# Editing a minibinder against molybdenum cofactor guanylyltransferase

The target was molybdenum cofactor guanylyltransferase from a Chthoniobacterales bacterium.

Target sequence: MRCSAVLLAGGKSLRMGCDKAFLEIGGEPLWQRQLATLRRLSPDQVMISGPARAEWAGYEIVADETAHAGPLAGVAAALRRCTTPRLVVLAVDLPQMTTDYLRSLLRLCLDGQGAVATHADRFEPLAAVYPVETLALAEAALREGDFAMQYFVRRALEQDLLLERSISAEESVLFTNLNTPADL

Starting binder: MTRLERLKADAQEKKERLSPLVERVAAGESGPEVLREYPRARMIFARARRAFLAERRRVRRAQ

Structure prediction before any mutation:
């Protein structure tokens, strides 16, 4: 299945006084690790959502003009530039996420549909697959000031643009956030 | 049993029937039976969920 991919590498990390994308795991910057995870899907297109940085000069950068709008702004910007029917989204601060899991979500996608993990009543919107058809919802949410990814996902689910995949407690470890250097 | 309770139970039943197919497809199964049944089961659940959500909205507005 053909897909586009975006690494979400902007937003809150800059407010914390450090850029999580450049934290190192085993001597490798997190942004490189996470891009490698996405590249193993063999996407037709790879984008980075975040501020322009010299380290990213070889990649398509989607502008972070609405950084205070959270990750939804990055997802919308990437959806606008999609050259394939589906966008795989991965936040830089999910270092436990695997290519195999993202591929399993891609397998669930029918025409005009994506997939999102859920555990209890909480979605995992920052390691998910969105069809380009969700762009209109993302843009409407941004215009209305409704920046929560949970709201965007809920609206997409109500329109049958996403499948919920219930995940086990074991699988929920894949979505562990990296919040501080001590987490390394 | 209220209409809301009945629609919730129906959507849950359809979700339970869909779940094994979701796991088979996620694991990479692509046989002719799965390819036929997964889209159908997904559509059936989607219809049941829409009916439940519509009734939930109606009941909440009446409160």
């Amino acid at each position: 299945m053909r897909c586009s991919a975006v690494l979400l590498a902007g937003g809150k990390s800059l407010r914390m006084g450090c850029d999580k994308a450049f934290l190192e795991i085993g001597g490798e910057p997190l942004w490189q690790r996470q891009l490698a995870t996405l590249r193993r899907l063999s996407p037709d297109q790879v984008m980075i959502s975040g501020p322009a940085r010299a380290e990213w000069a070889g990649y398509e950068i989607v502008a972070d003009e609405t950084a205070h709008a959270g990750p939804l702004a990055g997802v919308a910007a990437a959806l606008r530039r999609c050259t394939t029917p589906r966008l795989v989204v991965l936040a830089v601060d999910l270092p436990q996420m695997t290519t195999d899991y993202l591929r399993s979500l891609l397998r669930l996608c029918l025409d005009g549909q994506g997939a999102v993990a859920t555990h209890a009543d909480r979605f995992e919107p920052l390691a998910a697959v969105y069809p380009v058809e969700t762009l209109a919802l993302a843009e409407a949410a941004l215009r209305e000031g409704d920046f929560a990814m949970q709201y965007f996902v809920r609206r997409a689910l109500e329109q049958d643009l996403l499948l919920e995949r219930s995940i086990s407690a074991e699988e929920s470890v894949l979505f562990t956030n990296l919040n501080t250097p001590a987490d390394l | 049993m209220t209409r809301l309770e009945r629609l919730k139970a129906d959507a849950q039943e359809k979700k339970e029937r869909l779940s094994p197919l979701v796991e088979r497809v996620a694991a990479g199964e692509s046989g002719p039976e799965v390819l036929r049944e997964y889209p159908r089961a997904r559509m059936i659940f989607a219809r049941a969920r829409r009916a439940f959500l519509a009734e939930r909205r109606r009941v909440r507005r009446a409160q």

All structures and binding effects described here were predicted by computation, and none was measured.

## E23S

The E23S mutant outperformed the starting design in silico and became the reference. On the binder's first helix, E23 had formed a salt bridge with the target's R165, whereas the small, neutral serine made no steady contact. The contacts did not explain the gain, though an exposed salt bridge can be worth little because both partners already interact well with water.

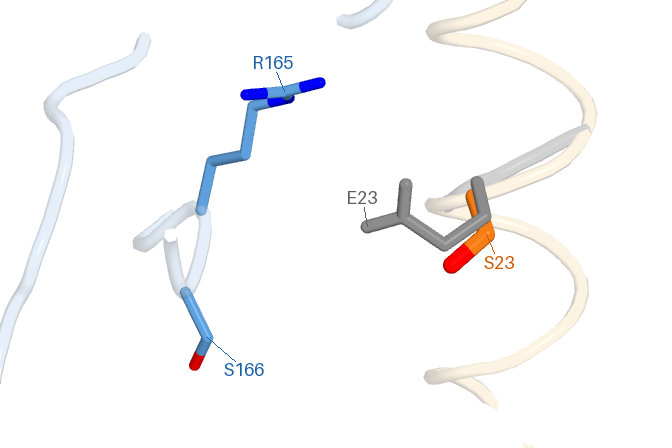
E23S near the target's R165 and S166, with the old side chain gray, the new one orange and target residues blue. Only one of the repeated predictions is pictured each time, with dashes for its possible hydrogen bonds; the description keeps to bonds found in a majority of the models.

## E13D and P39V

With E13D and P39V, the modelled interface improved, and this mutant became the reference. Position 13 made no steady contact as either acid. On the second helix, P39 had packed against the target's L110, which valine only grazed.

Elsewhere, the binder's K15 and R56 gained salt bridges to the target's E164 and E158, respectively, while its R42 stopped packing against the target's Q113. Removing a proline may have regularized the helix and repositioned these side chains, but neither edit was tested alone.

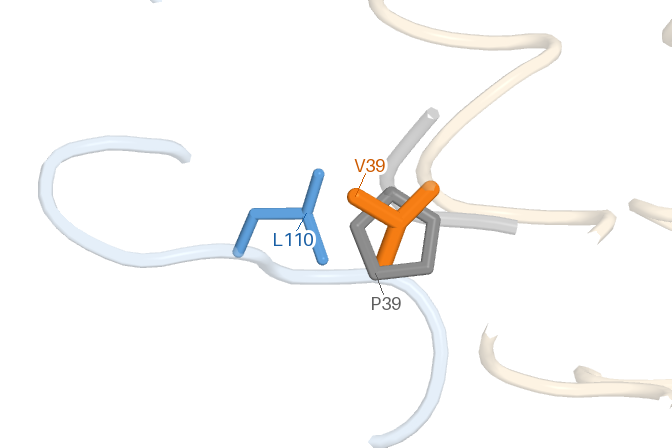
P39V beside the target's L110.

## S23E and R49Q

The pair S23E and R49Q was predicted to be tolerated, leaving the reference in place. Glutamate restored the salt bridge to the target's R165 but also sat near its like-charged E171. On the second helix, R49 had packed against the target's L157 and hydrogen-bonded to its backbone; the shorter glutamine did neither. The binder's R50 also lost its salt bridge to the target's D160. Gains and losses may have offset each other.

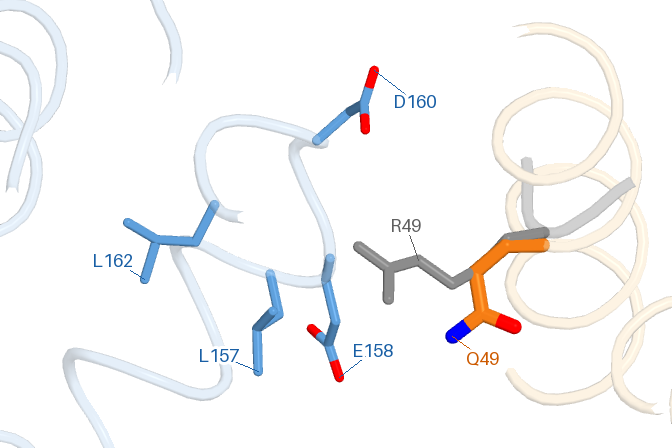
R49Q with the target's L157, E158, D160 and L162.

## R49A

On its own, R49A ranked far lower than the reference and was discarded. Alanine could neither reach the target's L157 nor donate a side-chain hydrogen bond to its backbone. Glutamine had lost those contacts too, so the larger penalty here may have reflected the removal of nearly the whole side chain, or the absence of the accompanying S23E.

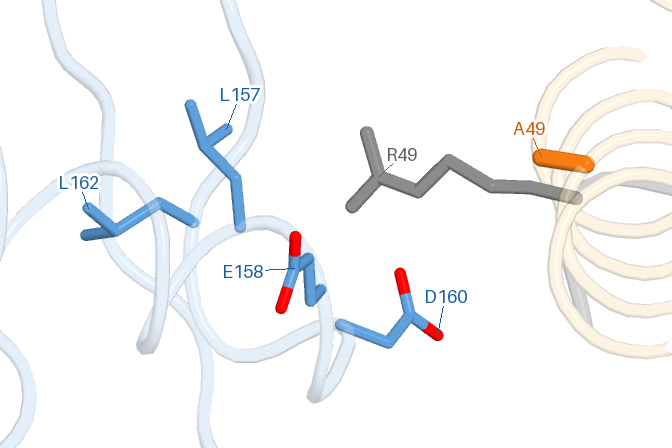
R49A with the target's L157, E158, D160 and L162.

## R40E and M43R

Together, R40E and M43R were predicted to be severely damaging and were not kept. Neither position on the second helix had a steady target contact before or after, so the contacts offered no explanation. Rearranging charges so close to the binder's R42 might have disturbed the helix or its local electrostatics.

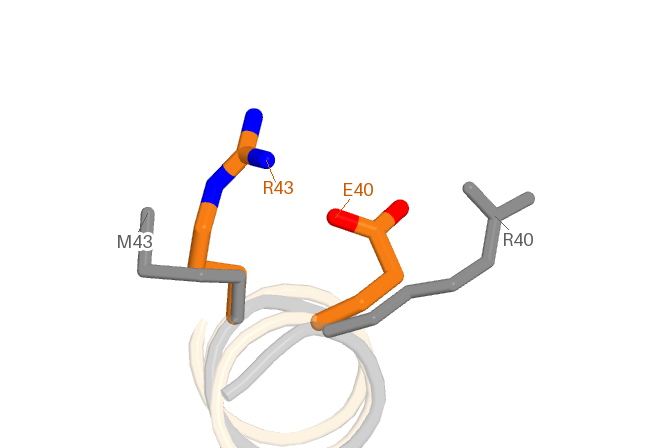
R40E and M43R, with no target residue near enough to draw.

## Y38H

The modelled interface deteriorated sharply with Y38H, and tyrosine was retained. From the second helix, Y38 had packed against the target's L108 and L110 and hydrogen-bonded to the L108 backbone. Histidine merely brushed the target's L108 and L163, probably being too short and polar to do both jobs.

The binder's A26 gained packing against the target's R165, but its V25 lost packing against R107 and its R50 lost the bridge to D160. One edit thus altered contacts on both helices.

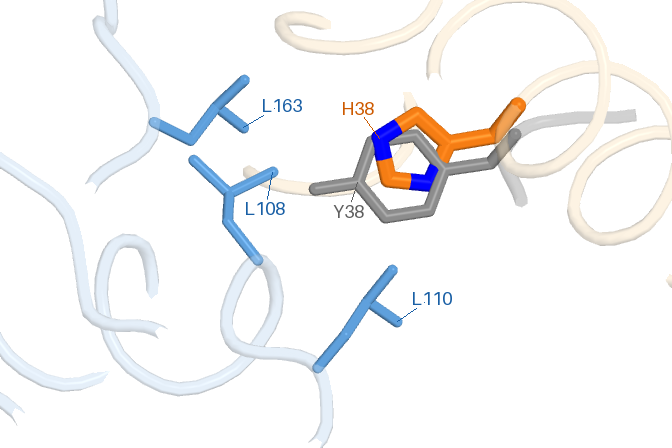
Y38H among the target's L108, L110 and L163.

## R3K

R3K left the ranking essentially unchanged and was not adopted. Near the binder's N terminus, neither side chain contacted the target steadily, and lysine preserved the positive charge.

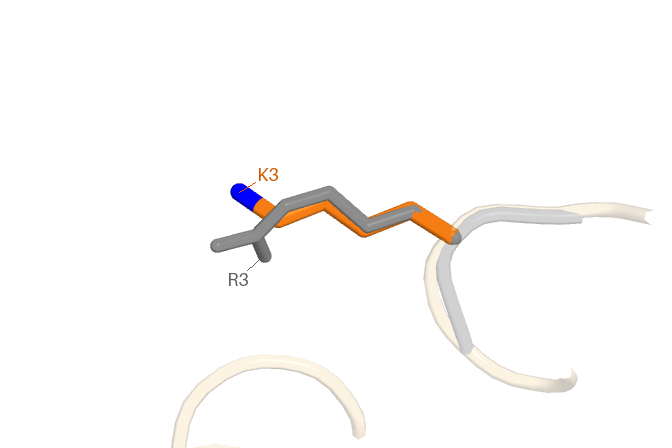
R3K, with no target residue close enough to show.

## V39I and R49Q

The mutant carrying V39I and R49Q underperformed the reference in silico and was dropped. Isoleucine, like valine, only grazed the target's L110, so its extra carbon added no real packing. Glutamine again lost the contacts with the target's L157, and the binder's R50 again lost its bridge to D160. These losses plausibly went uncompensated this time, although V39I may have carried its own cost.

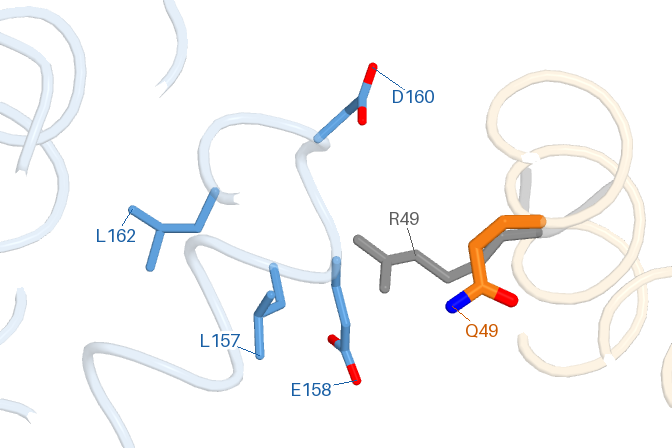
R49Q near the target's L157, E158, D160 and L162.

## E37Q

E37Q was predicted to be tolerated, and the reference stood. Although adjacent to the binder's Y38, position 37 had no steady target contact as either acid or amide. Its negative charge appeared dispensable.

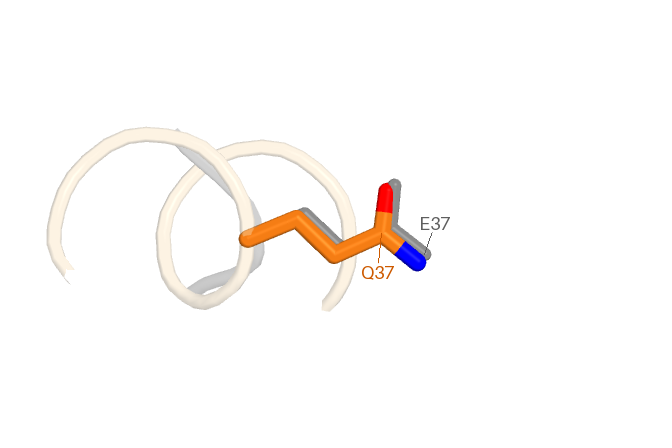
E37Q, with no target residue within drawing range.

## S23E and S30D

Combining S23E with S30D gave about the same ranking as the reference, so neither was carried forward. Position 30, in the binder's loop, made no steady contact either way. E23 once more paired with the target's R165 while lying near its E171. That mix of attraction and repulsion may explain why the bridge brought no evident benefit, and the neutral result suggested that serine's earlier advantage depended on context.

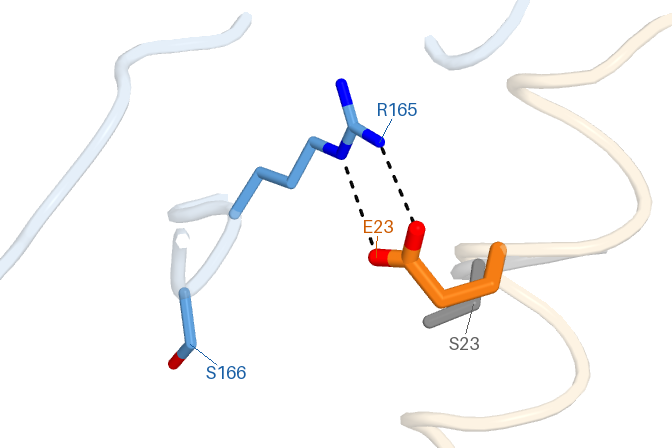
S23E near the target's R165 and S166.

## A46V

A46V was neither superior nor inferior by the score and was left out. On the second helix, alanine had only skimmed the target's D160, whereas valine packed against it. A nonpolar side chain probably gains little from touching a charged carboxylate.

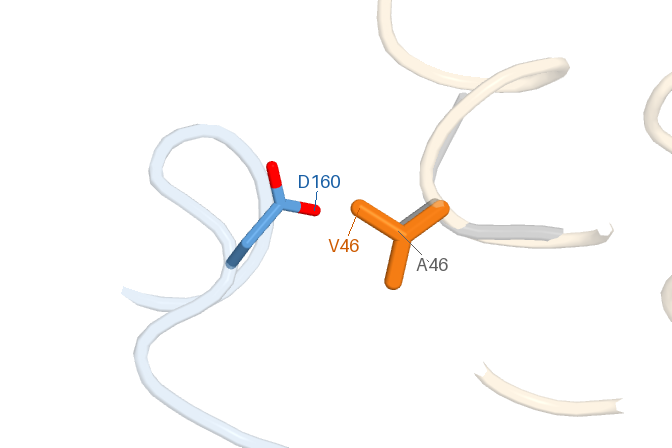
A46V beside the target's D160.

## V22A and R49K

With V22A and R49K, the binder ranked far lower, and the reference was kept. From the first helix, V22 had packed against the target's L108, L163 and R165; alanine kept only a faint contact with L108. Lysine preserved the hydrogen bond to the target's L157 backbone but lost arginine's packing there. The binder's A26 newly packed against the target's S104. Reduced packing on both helices was a plausible cause, though the two edits could not be separated.

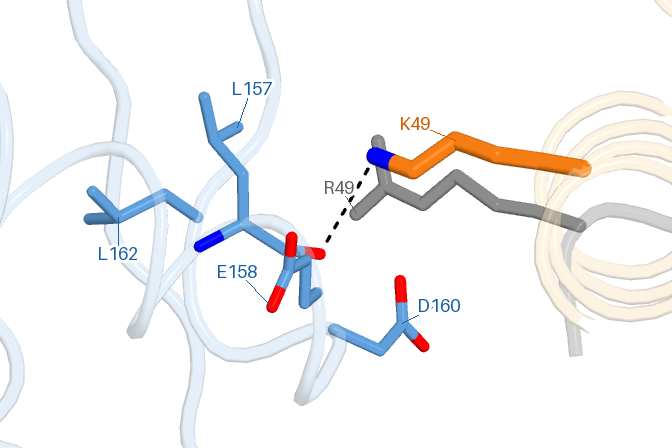
R49K with the target's L157, E158, D160 and L162.

## P20R and V34F

P20R with V34F was predicted to be highly damaging and was set aside. Neither P20, on the binder's first helix, nor V34, on its second, had steadily contacted the target, yet the mutant could not be placed on it with confidence. Losing the proline or adding a bulky ring may have changed how the helices fitted together, but the contacts could not settle this.

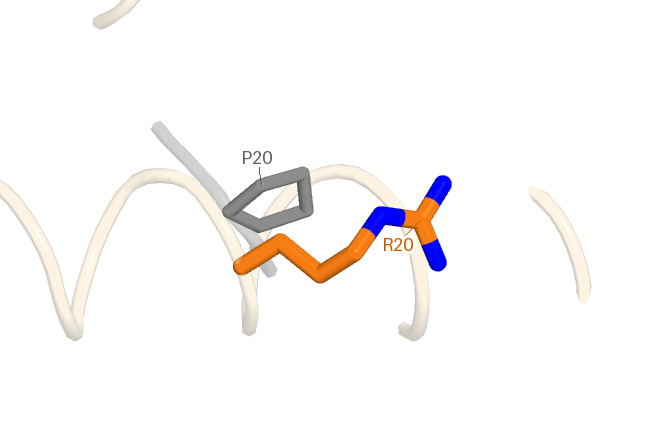
P20R, with no target residue near enough to appear.

## L18R and A26R

The L18R and A26R mutant was far inferior by the score and was not kept. On the first helix, L18 had lightly touched the target's L163, while A26 had packed against its L108 and formed a backbone hydrogen bond with its R107. No reliable bound arrangement emerged for the mutant. Long, charged arginines may have crowded this closely fitting, leucine-rich patch, though neither was tested separately.

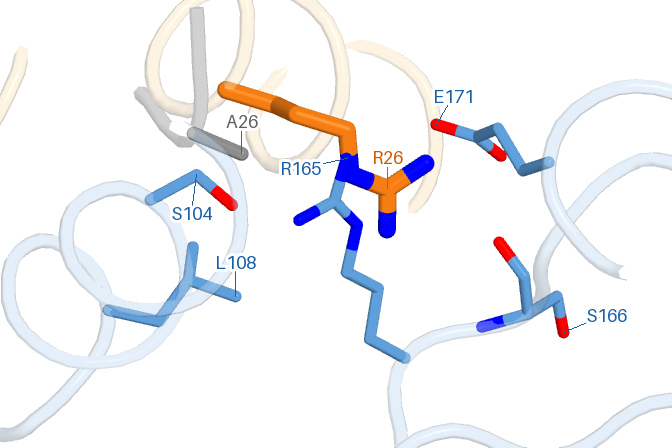
A26R laid onto the reference's pose, near the target's S104, L108, R165, S166 and E171.

## V22M and Y38M

Introducing V22M and Y38M made the modelled interface deteriorate greatly, so the reference remained. M22 still packed against the target's L108 and R165 but lost L163. M38 only brushed the target's L108, giving up tyrosine's backbone hydrogen bond and its packing on L110. As with histidine, the loss of tyrosine's dual role was a likely contributor, although V22M may have shared the cost.

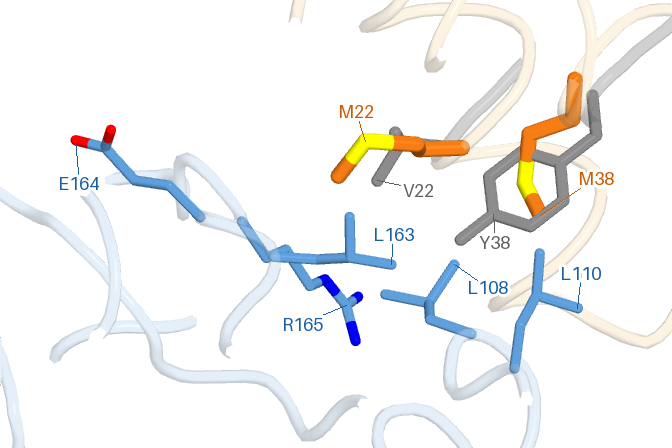
V22M and Y38M among the target's L108, L110, L163, E164 and R165.

## G28W

G28W underperformed by a wide margin in silico and was discarded. G28, in the loop between the binder's helices, had made slight contact with the target's R107; with tryptophan, the binder's placement became uncertain. The large ring may have crowded the target, or the turn may have needed backbone angles that glycine adopts most easily.

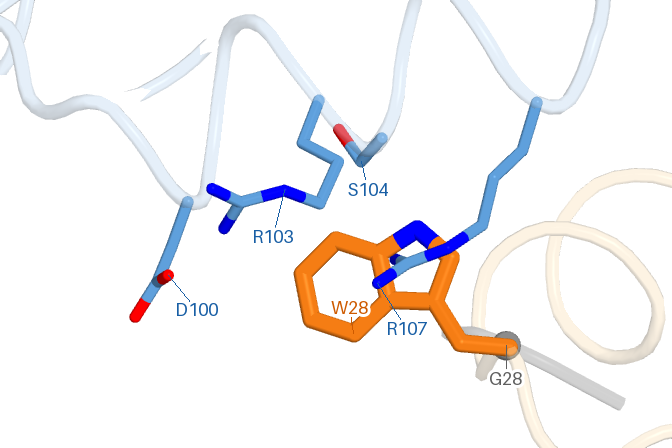
G28W laid onto the reference's pose, near the target's D100, R103, S104 and R107.

## The final design and the target's preferences

The best design carried E13D, E23S and P39V. It ranked far higher than the start, and its interface was predicted with confidence.

Final binder: MTRLERLKADAQDKKERLSPLVSRVAAGESGPEVLREYVRARMIFARARRAFLAERRRVRRAQ

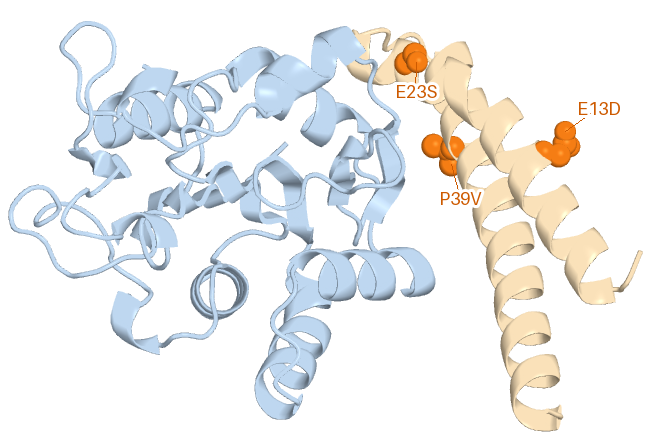
The final complex, with the target pale blue, the binder pale orange and side chains that differ from the start as orange spheres.

The predictions favored close nonpolar packing on the target's L108, L110 and L163, combined with hydrogen bonds to its backbone. On the binder's first helix, this meant compact side chains at V22, V25 and A26. On the second, it meant tyrosine at 38 and arginine at 42, both packing and hydrogen-bonding to the backbone of the target's L108, although R42 and V25 were never edited.

Arginine was also favored at binder position 49, reaching the target's L157, with glutamine tolerated in only one pairing. The binder's K15, R50 and R56 matched the target's acidic E164, D160 and E158, and its L53 packed against E158, but none of these was tested directly.

The predictions argued against replacing the binder's Y38, truncating its R49 or adding bulk at G28 and, less certainly, against changing V22 or placing arginines at 18 and 26. They gave no evident reward for a salt bridge from position 23 or extra packing from 46, and they warned that edits without any steady target contact could still be very costly.